**Scientist:** The target is a YCII-related domain-containing protein from the Terrabacteria group: MDLESFELVLLRRPADAPDYPDEELERIQSEHLAYHDRLRKSGEVATNGPVVGQPDPSLRGLTFYRTGSVERSRQLAEADPAVLAGRLAVDIMTWYCPPGTMSLPGTAVTLP

The starting nanobody, numbered sequentially along its chain, is: EVQLVESGGGLVQAGGSLRLSCVASGINLSGNIVAWYRQPPGNERDWVATIFRGLTFYADSVKGRFTVSRDNAKNTLYLQMNSLEPEDTATYYCWDNWKDIWGQGTLVTVSS

The two are predicted to dock like this:
Amino acid sequence: MDLESFELVLLRRPADAPDYPDEELERIQSEHLAYHDRLRKSGEVATNGPVVGQPDPSLRGLTFYRTGSVERSRQLAEADPAVLAGRLAVDIMTWYCPPGTMSLPGTAVTLP
Amino acid sequence: EVQLVESGGGLVQAGGSLRLSCVASGINLSGNIVAWYRQPPGNERDWVATIFRGLTFYADSVKGRFTVSRDNAKNTLYLQMNSLEPEDTATYYCWDNWKDIWGQGTLVTVSS
Repeated sequence: MDLESFELVLLRRPADAPDYPDEELERIQSEHLAYHDRLRKSGEVATNGPVVGQPDPSLRGLTFYRTGSVERSRQLAEADPAVLAGRLAVDIMTWYCPPGTMSLPGTAVTLP
Repeated sequence: EVQLVESGGGLVQAGGSLRLSCVASGINLSGNIVAWYRQPPGNERDWVATIFRGLTFYADSVKGRFTVSRDNAKNTLYLQMNSLEPEDTATYYCWDNWKDIWGQGTLVTVSS
């Protein structure tokens, strides 16, 4: 069976996330969105977006990386302005799907 | 000070209806992801419904019976609960994604 893999980041609100004045929260959010826009344009992020309906509301969004390296994708995810400000935290894992599922290809995987 | 205050809970017989309100102060709910969660006695918190702009989303257990809405002029989130069942007994909380703020909760008890 042939698959593709992506580095899946779950963006979570940590329990100890600092609260900032609204103006600073708006700035952090704007920089966070711009950061993801750059990563989509560079092709390092295949897609990203917020979630609704999750049982745990601390989960805020998903980002699908296609760097081919969990370590590289972690470095990129941890450079997110919202993560640097402590407003979001990163959980990273590998996500597998059939080839051609995403508009940009992941890493090819051949199952034994 | 950012505050969410729920009201409208109470004791109701199965098959009855209640309307919950969540009034926000210190934050504008317009444009935010805003949700209702509930915590049954002795159980974990469950997602109930979300509104994001004009889009509404519901847990399968309440779909067709509950309606979430928002009045932006009154900065108020509503949950209309119809055809209530004993399994709907819980403390209902509203939640705002932007500030990660919860209300204090309002108790709904549905008797058989």

All structures and binding effects here are computed predictions, not experimental measurements.

What do the binder mutations Asn28Thr and Trp98Arg do?

**Colleague:** Predicted binding is about the same, so the starting design remains the running best. Binder position 28, in CDR1, makes no lasting contact either way. In CDR3, Trp98 lies against the target's Leu25, Glu26 and Gln29. Arginine keeps the Leu25 contact and adds backbone hydrogen bonds with target Arg13 and Arg87, which may offset the lost packing.

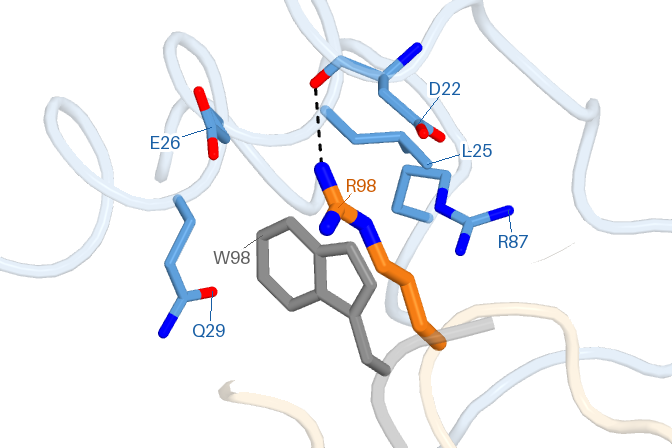
Trp98Arg near target Asp22, Leu25, Glu26, Gln29 and Arg87, with the old side chain gray, the new one orange and target residues blue. Only one of the repeated predictions is pictured each time, with dashes for its possible hydrogen bonds; a bond that most other predictions lack is treated as absent in the text.

**Scientist:** What about Phe52Leu in the binder's CDR2?

**Colleague:** This variant is predicted to bind better and becomes the running best. Phenylalanine has no consistent contact, whereas leucine settles against target Pro50 and Val52. The smaller, more flexible side chain seems to fit this hydrophobic patch more readily.

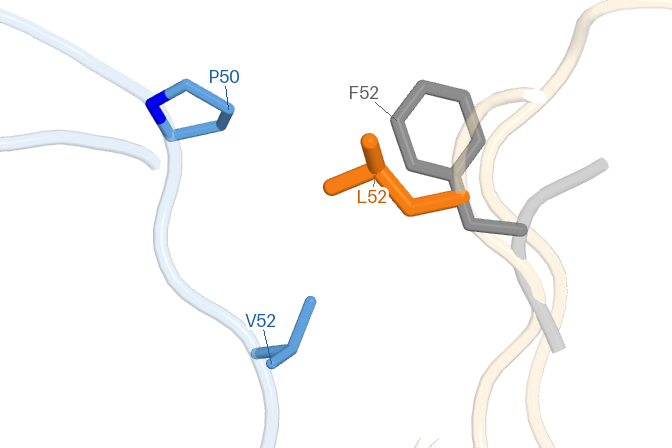
Phe52Leu beside target Pro50 and Val52.

**Scientist:** And if Ile33Leu, Thr50Val and Phe57Leu are added?

**Colleague:** The calculation strongly disfavors them, and they are dropped. In the running best, CDR1's Ile33 grazes target Pro50, while CDR2's Thr50 and Phe57 rest on target Val52. The variant cannot be placed reliably on the target, so no new contacts show which mutation is responsible.

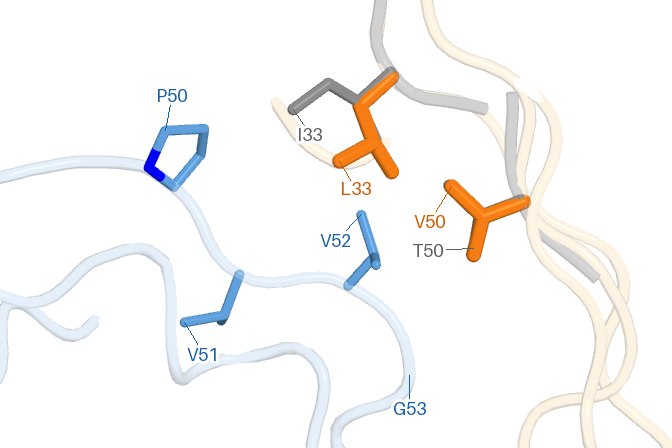
Thr50Val and Ile33Leu, laid onto the earlier design's pose, with target Pro50, Val51, Val52 and Gly53.

**Scientist:** How does Trp98Arg fare alongside Phe57Tyr?

**Colleague:** It is an about equal predicted binder, and the running best stands. Tyrosine preserves the ring's contact with target Val52. Binder Arg98 gives up packing against target Glu26 and Gln29 but gains a salt bridge to Glu26 and a backbone hydrogen bond with Arg13, plausibly an even trade.

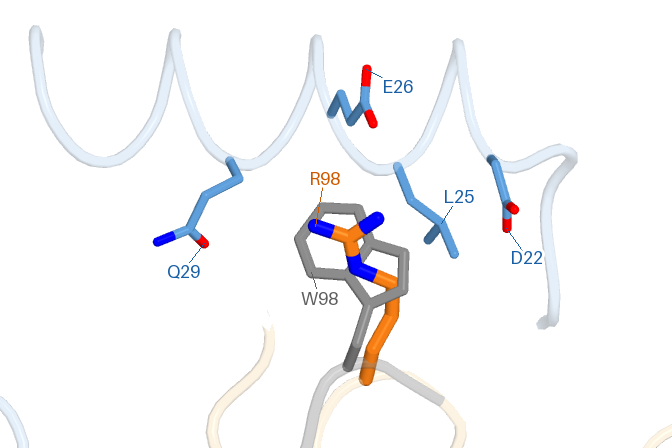
Trp98Arg with target Asp22, Leu25, Glu26 and Gln29.

**Scientist:** What happens with Trp95Gln and Lys99Arg, both in CDR3?

**Colleague:** The variant is predicted to bind far worse and is set aside. Binder Trp95 lies against target Pro57 and Arg60, while Lys99 pairs with target Asp19 and Asp22 and touches Leu25. No dependable binding mode emerges after the changes. Since arginine keeps the charge, losing the broad tryptophan ring is a reasonable suspect, but the effects are not separated.

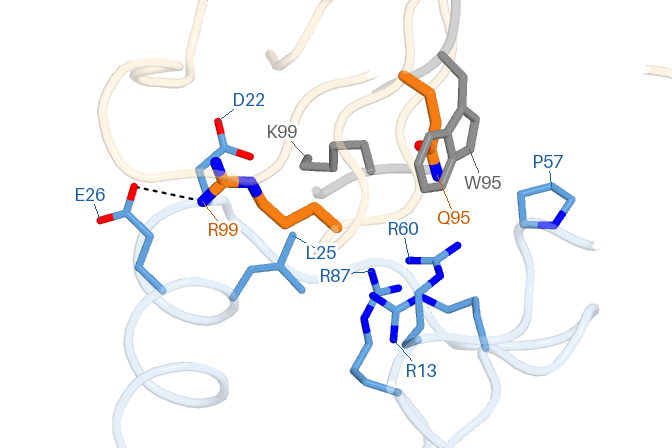
Lys99Arg and Trp95Gln among target Arg13, Asp22, Leu25, Glu26, Pro57, Arg60 and Arg87.

**Scientist:** And Thr50Leu with Asp100Ser?

**Colleague:** That gives a much poorer predicted binder, so neither is kept. It replaces the threonine against target Val52 and removes the CDR3 carboxylate that forms a salt bridge with target Arg60 beside Arg13. Either could matter, and the variant's placement is too uncertain to say more.

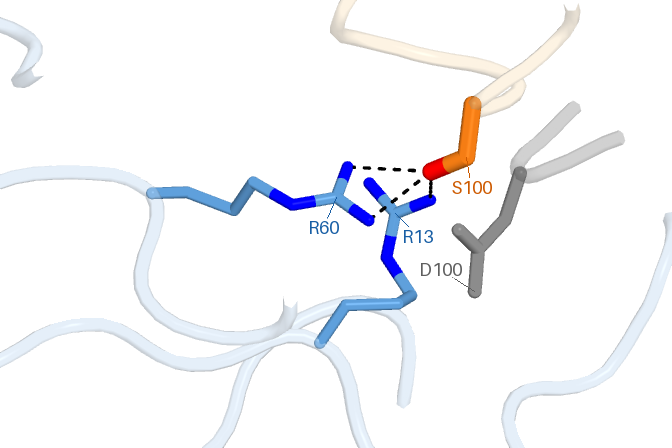
Asp100Ser with target Arg13 and Arg60.

**Scientist:** What does Thr50Ile do alone?

**Colleague:** It is strongly disfavored by the calculation and is discarded. Replacing the threonine that touches target Val52 is enough to leave the binder without a convincing docked position. Isoleucine is larger and lacks the hydroxyl, so the site may have little spare room or may prefer a polar group, despite its hydrophobic neighbor.

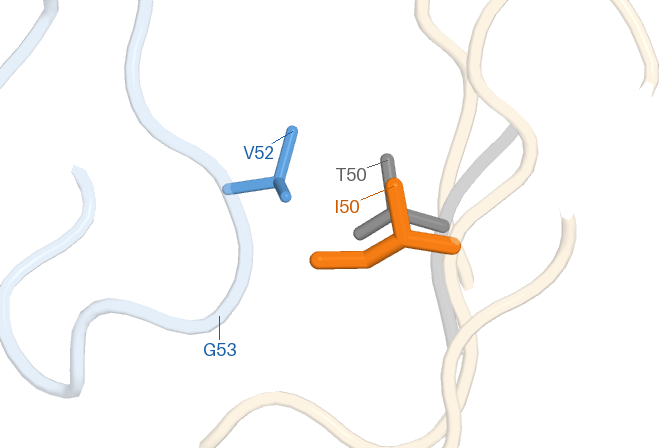
Thr50Ile next to target Val52 and Gly53.

**Scientist:** How about Asn28Ser, Asn32Asp and Asn97Gln together?

**Colleague:** This variant is predicted to bind far better and becomes the running best. Neither CDR1 asparagine holds a stable contact. Now Ser28 makes a backbone hydrogen bond with target Asp22, although Asp32 sits near the like charge of target Glu26. In CDR3, Gln97 keeps the backbone hydrogen bond with target Arg60, packs against that residue and hydrogen-bonds to Gln54, perhaps through its longer reach.

Elsewhere, binder Ile27 meets target Asp22, Ile33 meets target Pro50, and Trp98 bonds to the backbone of target Leu25. In exchange, binder Leu52, Trp98 and Lys99 lose contact with target Pro50, Glu26 and Asp19, respectively. No single mutation can take the credit.

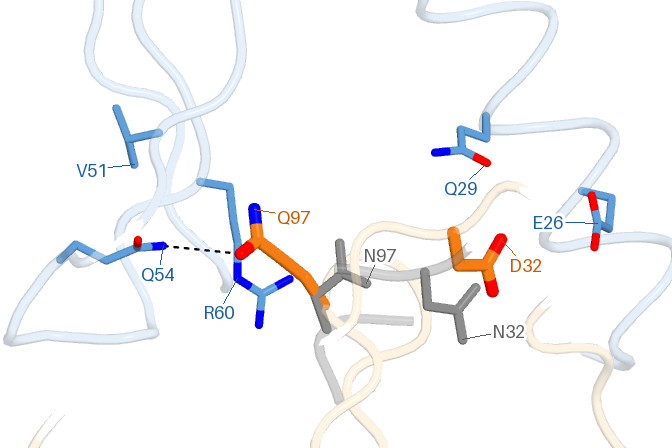
Asn97Gln and Asn32Asp with target Glu26, Gln29, Val51, Gln54 and Arg60.

**Scientist:** From there, what do Gly26Val, Thr50Trp and Trp95Ile give?

**Colleague:** They give a far poorer predicted binder and are not retained. Beforehand, CDR1's Gly26 only brushes target Asp22, Thr50 touches target Val52, and Trp95 covers target Pro57 and Arg60. Afterward, no trustworthy arrangement is found. Crowding at binder position 50 and loss of the ring at 95 are both plausible causes.

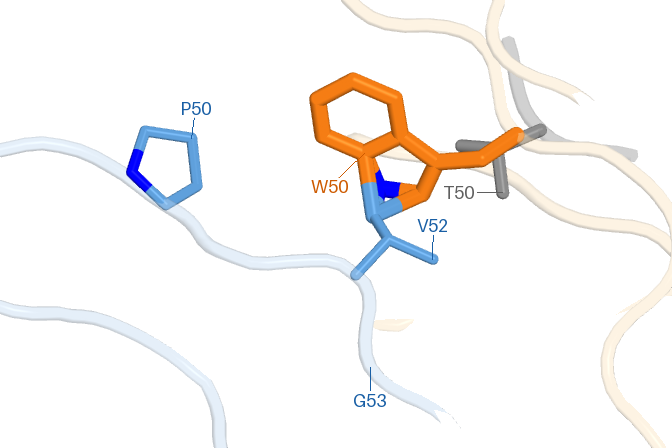
Thr50Trp beside target Pro50, Val52 and Gly53.

**Scientist:** What about the reversion Leu52Phe, combined with Asp100Asn?

**Colleague:** The pair is predicted to bind worse, so the running best stays. Binder position 52 loses its contact with target Val52. Asp100 forms salt bridges with target Arg13 and Arg60, whereas neutral asparagine only touches Arg13 and hydrogen-bonds to Arg60. Binder Ser28 and Trp98 also lose contacts, though Gln97 gains a bond to the backbone of target Val51. Both mutations may contribute.

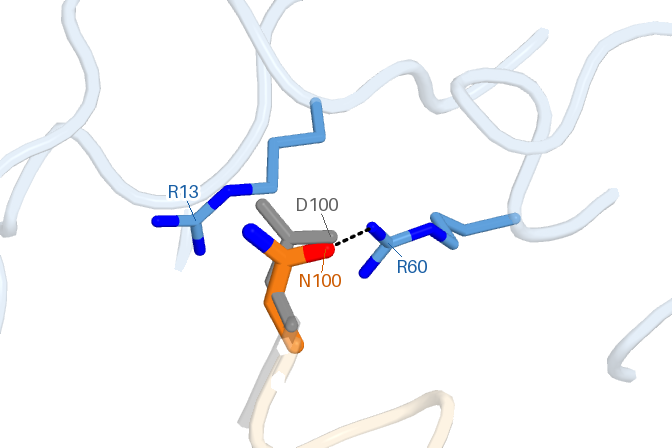
Asp100Asn with target Arg13 and Arg60.

**Scientist:** And Asp100Asn with Asp32Glu and Leu52Glu?

**Colleague:** The calculation disfavors this variant heavily, and it is dropped. Binder Glu32 just skims target Gln29. Glu52 loses leucine's packing against target Val52 and scarcely reaches Pro50, as might be expected of a charge at a hydrophobic patch. Asn100 again forfeits the salt bridges, and binder Ile27 and Ser28 let go of target Asp22.

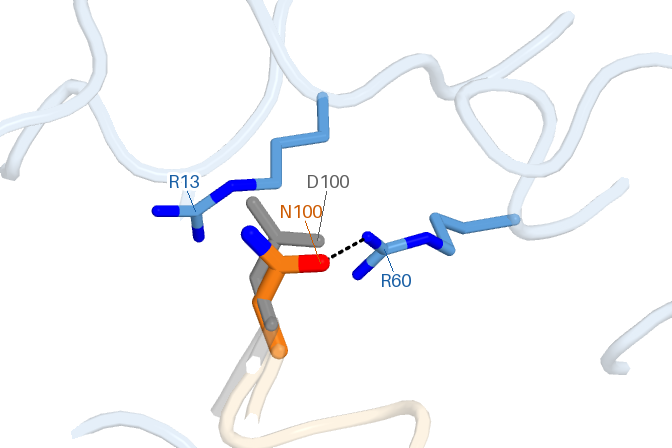
Asp100Asn beside the target's Arg13 and Arg60.

**Scientist:** What comes of Thr50Ser with Phe57Ile?

**Colleague:** This is a better predicted binder, and both mutations join the running best. Ser50 still touches target Val52, Ile57 has only a glancing contact where phenylalanine packed, and binder Gln97 gains a hydrogen bond to the backbone of target Val51. Smaller side chains may let the binder settle more comfortably, with serine preserving the hydroxyl, but neither mutation is tested alone.

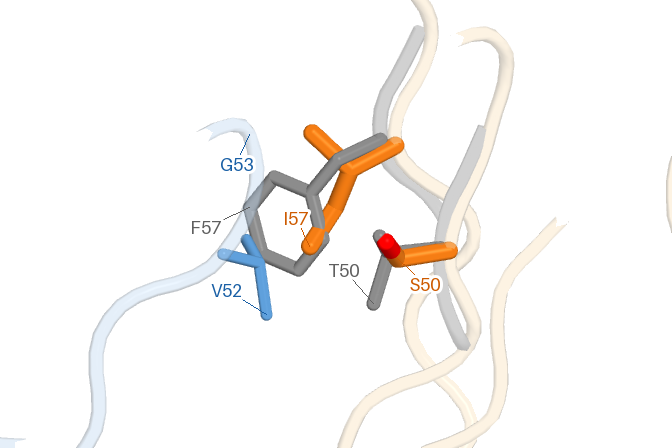
Thr50Ser and Phe57Ile near target Val52 and Gly53.

**Scientist:** How does Trp98Glu compare with that?

**Colleague:** It is predicted to bind worse, so tryptophan stays. By now, binder Trp98 nestles among target Ile28, Gln29, Ala82, Arg87 and Leu88 and hydrogen-bonds to the backbone of Leu25. Glutamate engages only Gln29, through packing and a hydrogen bond. Given that arginine is tolerated in earlier variants, the site may favor a large side chain that can donate a hydrogen bond.

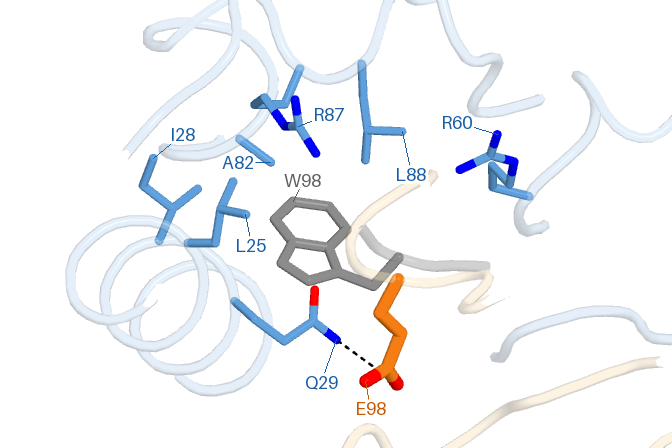
Trp98Glu among target Leu25, Ile28, Gln29, Arg60, Ala82, Arg87 and Leu88.

**Scientist:** And next door, Lys99Phe?

**Colleague:** That mutation is strongly disfavored by the calculation and is left out. Binder Lys99 lies along target Asp22, Leu25 and Glu26, forms salt bridges with the acids, and makes a backbone hydrogen bond with Arg87. Phenylalanine keeps only Leu25, and CDR1 loses its hold on target Asp22. This acidic helix appears to need a positive partner as well as packing.

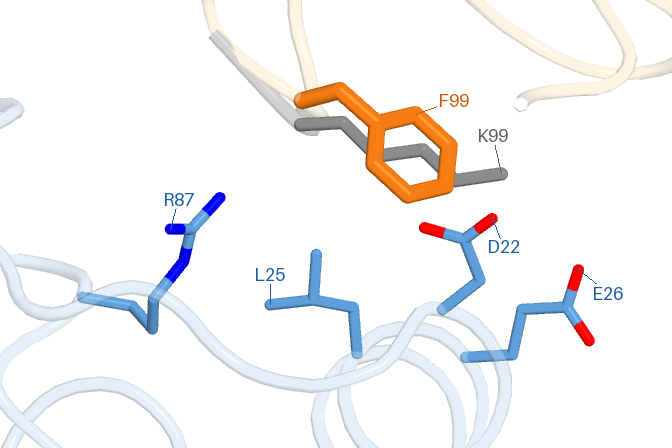
Lys99Phe with target Asp22, Leu25, Glu26 and Arg87.

**Scientist:** What do Ser50Pro and Asp100Ser do?

**Colleague:** They make a much poorer predicted binder, and the running best is unchanged. Proline still touches target Val52, while Ser100 offers hydrogen bonds to target Arg13 and Arg60 in place of salt bridges. The binder's framework Tyr37 loses its bond to the backbone of target Gln54, and Trp95 comes off target Arg60. Lost charge and proline's backbone constraints could both contribute.

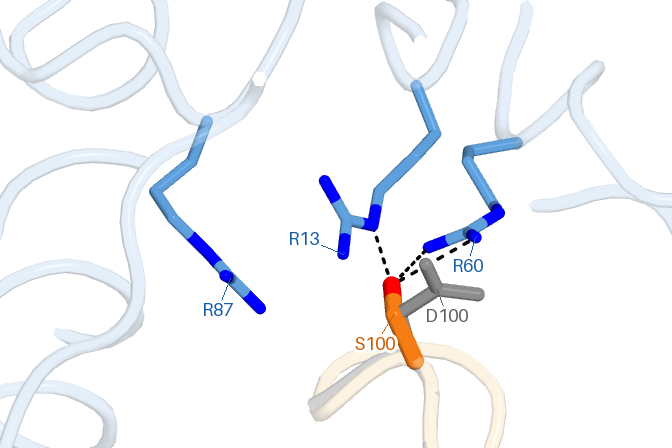
Asp100Ser near target Arg13, Arg60 and Arg87.

**Scientist:** What about Ser28Thr by itself?

**Colleague:** The calculation has no clear preference, so serine stays. Either residue makes the backbone hydrogen bond with target Asp22, which may explain why an extra methyl group matters little. Binder Ile33 gains contact with target Val52 and Asp32 is no longer close to target Glu26, but Gln97 loses its bond to target Val51.

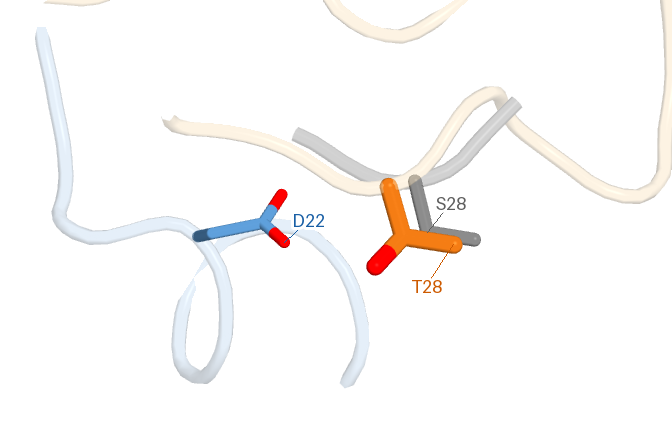
Ser28Thr beside target Asp22.

**Scientist:** And Ser28Thr together with Ser50Thr and Asp100Gly?

**Colleague:** This variant is predicted to bind far worse and is not adopted. Binder positions 28 and 50 keep their contacts, but Gly100 hardly reaches the target arginines that aspartate pairs with, and Gln97's bond to target Val51 disappears. Ser28Thr is neutral alone, so the missing carboxylate is a likely cause, though the return to Thr50 may add to it.

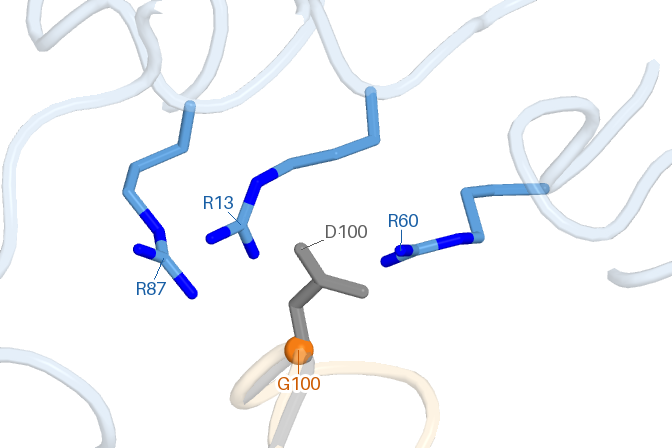
Asp100Gly with target Arg13, Arg60 and Arg87.

**Scientist:** How do Gly26Asn and Ser50Trp fare?

**Colleague:** They are disfavored by a wide margin in the calculation, and neither is kept. Binder position 26 loses its faint contact with target Asp22. Trp50 still touches target Val52, but binder Tyr37 and Gln97 lose their hydrogen bonds to the backbones of target Gln54 and Val51. The bulky ring may hold the binder away from that loop.

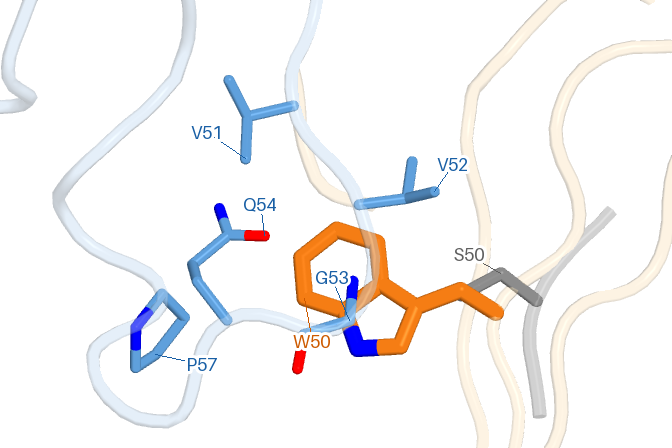
Ser50Trp with target Val51, Val52, Gly53, Gln54 and Pro57.

**Scientist:** Which design is best overall?

**Colleague:** It carries Asn28Ser, Asn32Asp, Thr50Ser, Phe52Leu, Phe57Ile and Asn97Gln, has a confidently modelled interface, and is predicted to bind far better than the start: EVQLVESGGGLVQAGGSLRLSCVASGISLSGDIVAWYRQPPGNERDWVASILRGLTIYADSVKGRFTVSRDNAKNTLYLQMNSLEPEDTATYYCWDQWKDIWGQGTLVTVSS

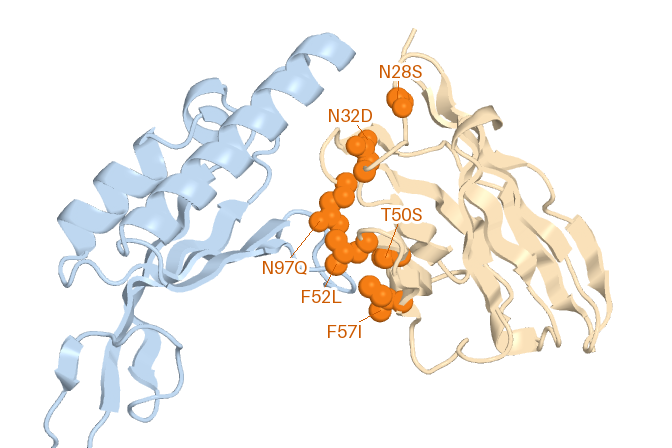
The whole final complex, with the target pale blue, the binder pale orange and side chains that differ from the start as orange spheres.

**Scientist:** So what does this target want from a binder?

**Colleague:** The predictions favor a CDR3 that matches the target's charges: positive Lys99 against target Asp22 and Glu26, and negative Asp100 against target Arg13 and Arg60. They favor a large residue at binder position 98, with tryptophan fitting between target Ile28 and Leu88, along with Trp95 over target Pro57 and Arg60, and polar Gln97 reaching the backbone of target Val51.

Around that core, the binder's framework Tyr37, Trp47 and Trp102 hold the target loop from Gly53 to Pro57, while CDR1's Ile27 and Ser28 meet target Asp22. In CDR2, the calculation favors a small polar residue at 50 and leucine over phenylalanine at 52, although that leucine has no steady contact in the final model.

The predictions argue against larger hydrophobic residues at binder position 50, glutamate at 98 and loss of the positive charge at 99. Every variant replacing Trp95 or Asp100 is also disfavored, though each carries other mutations, so that advice is less certain.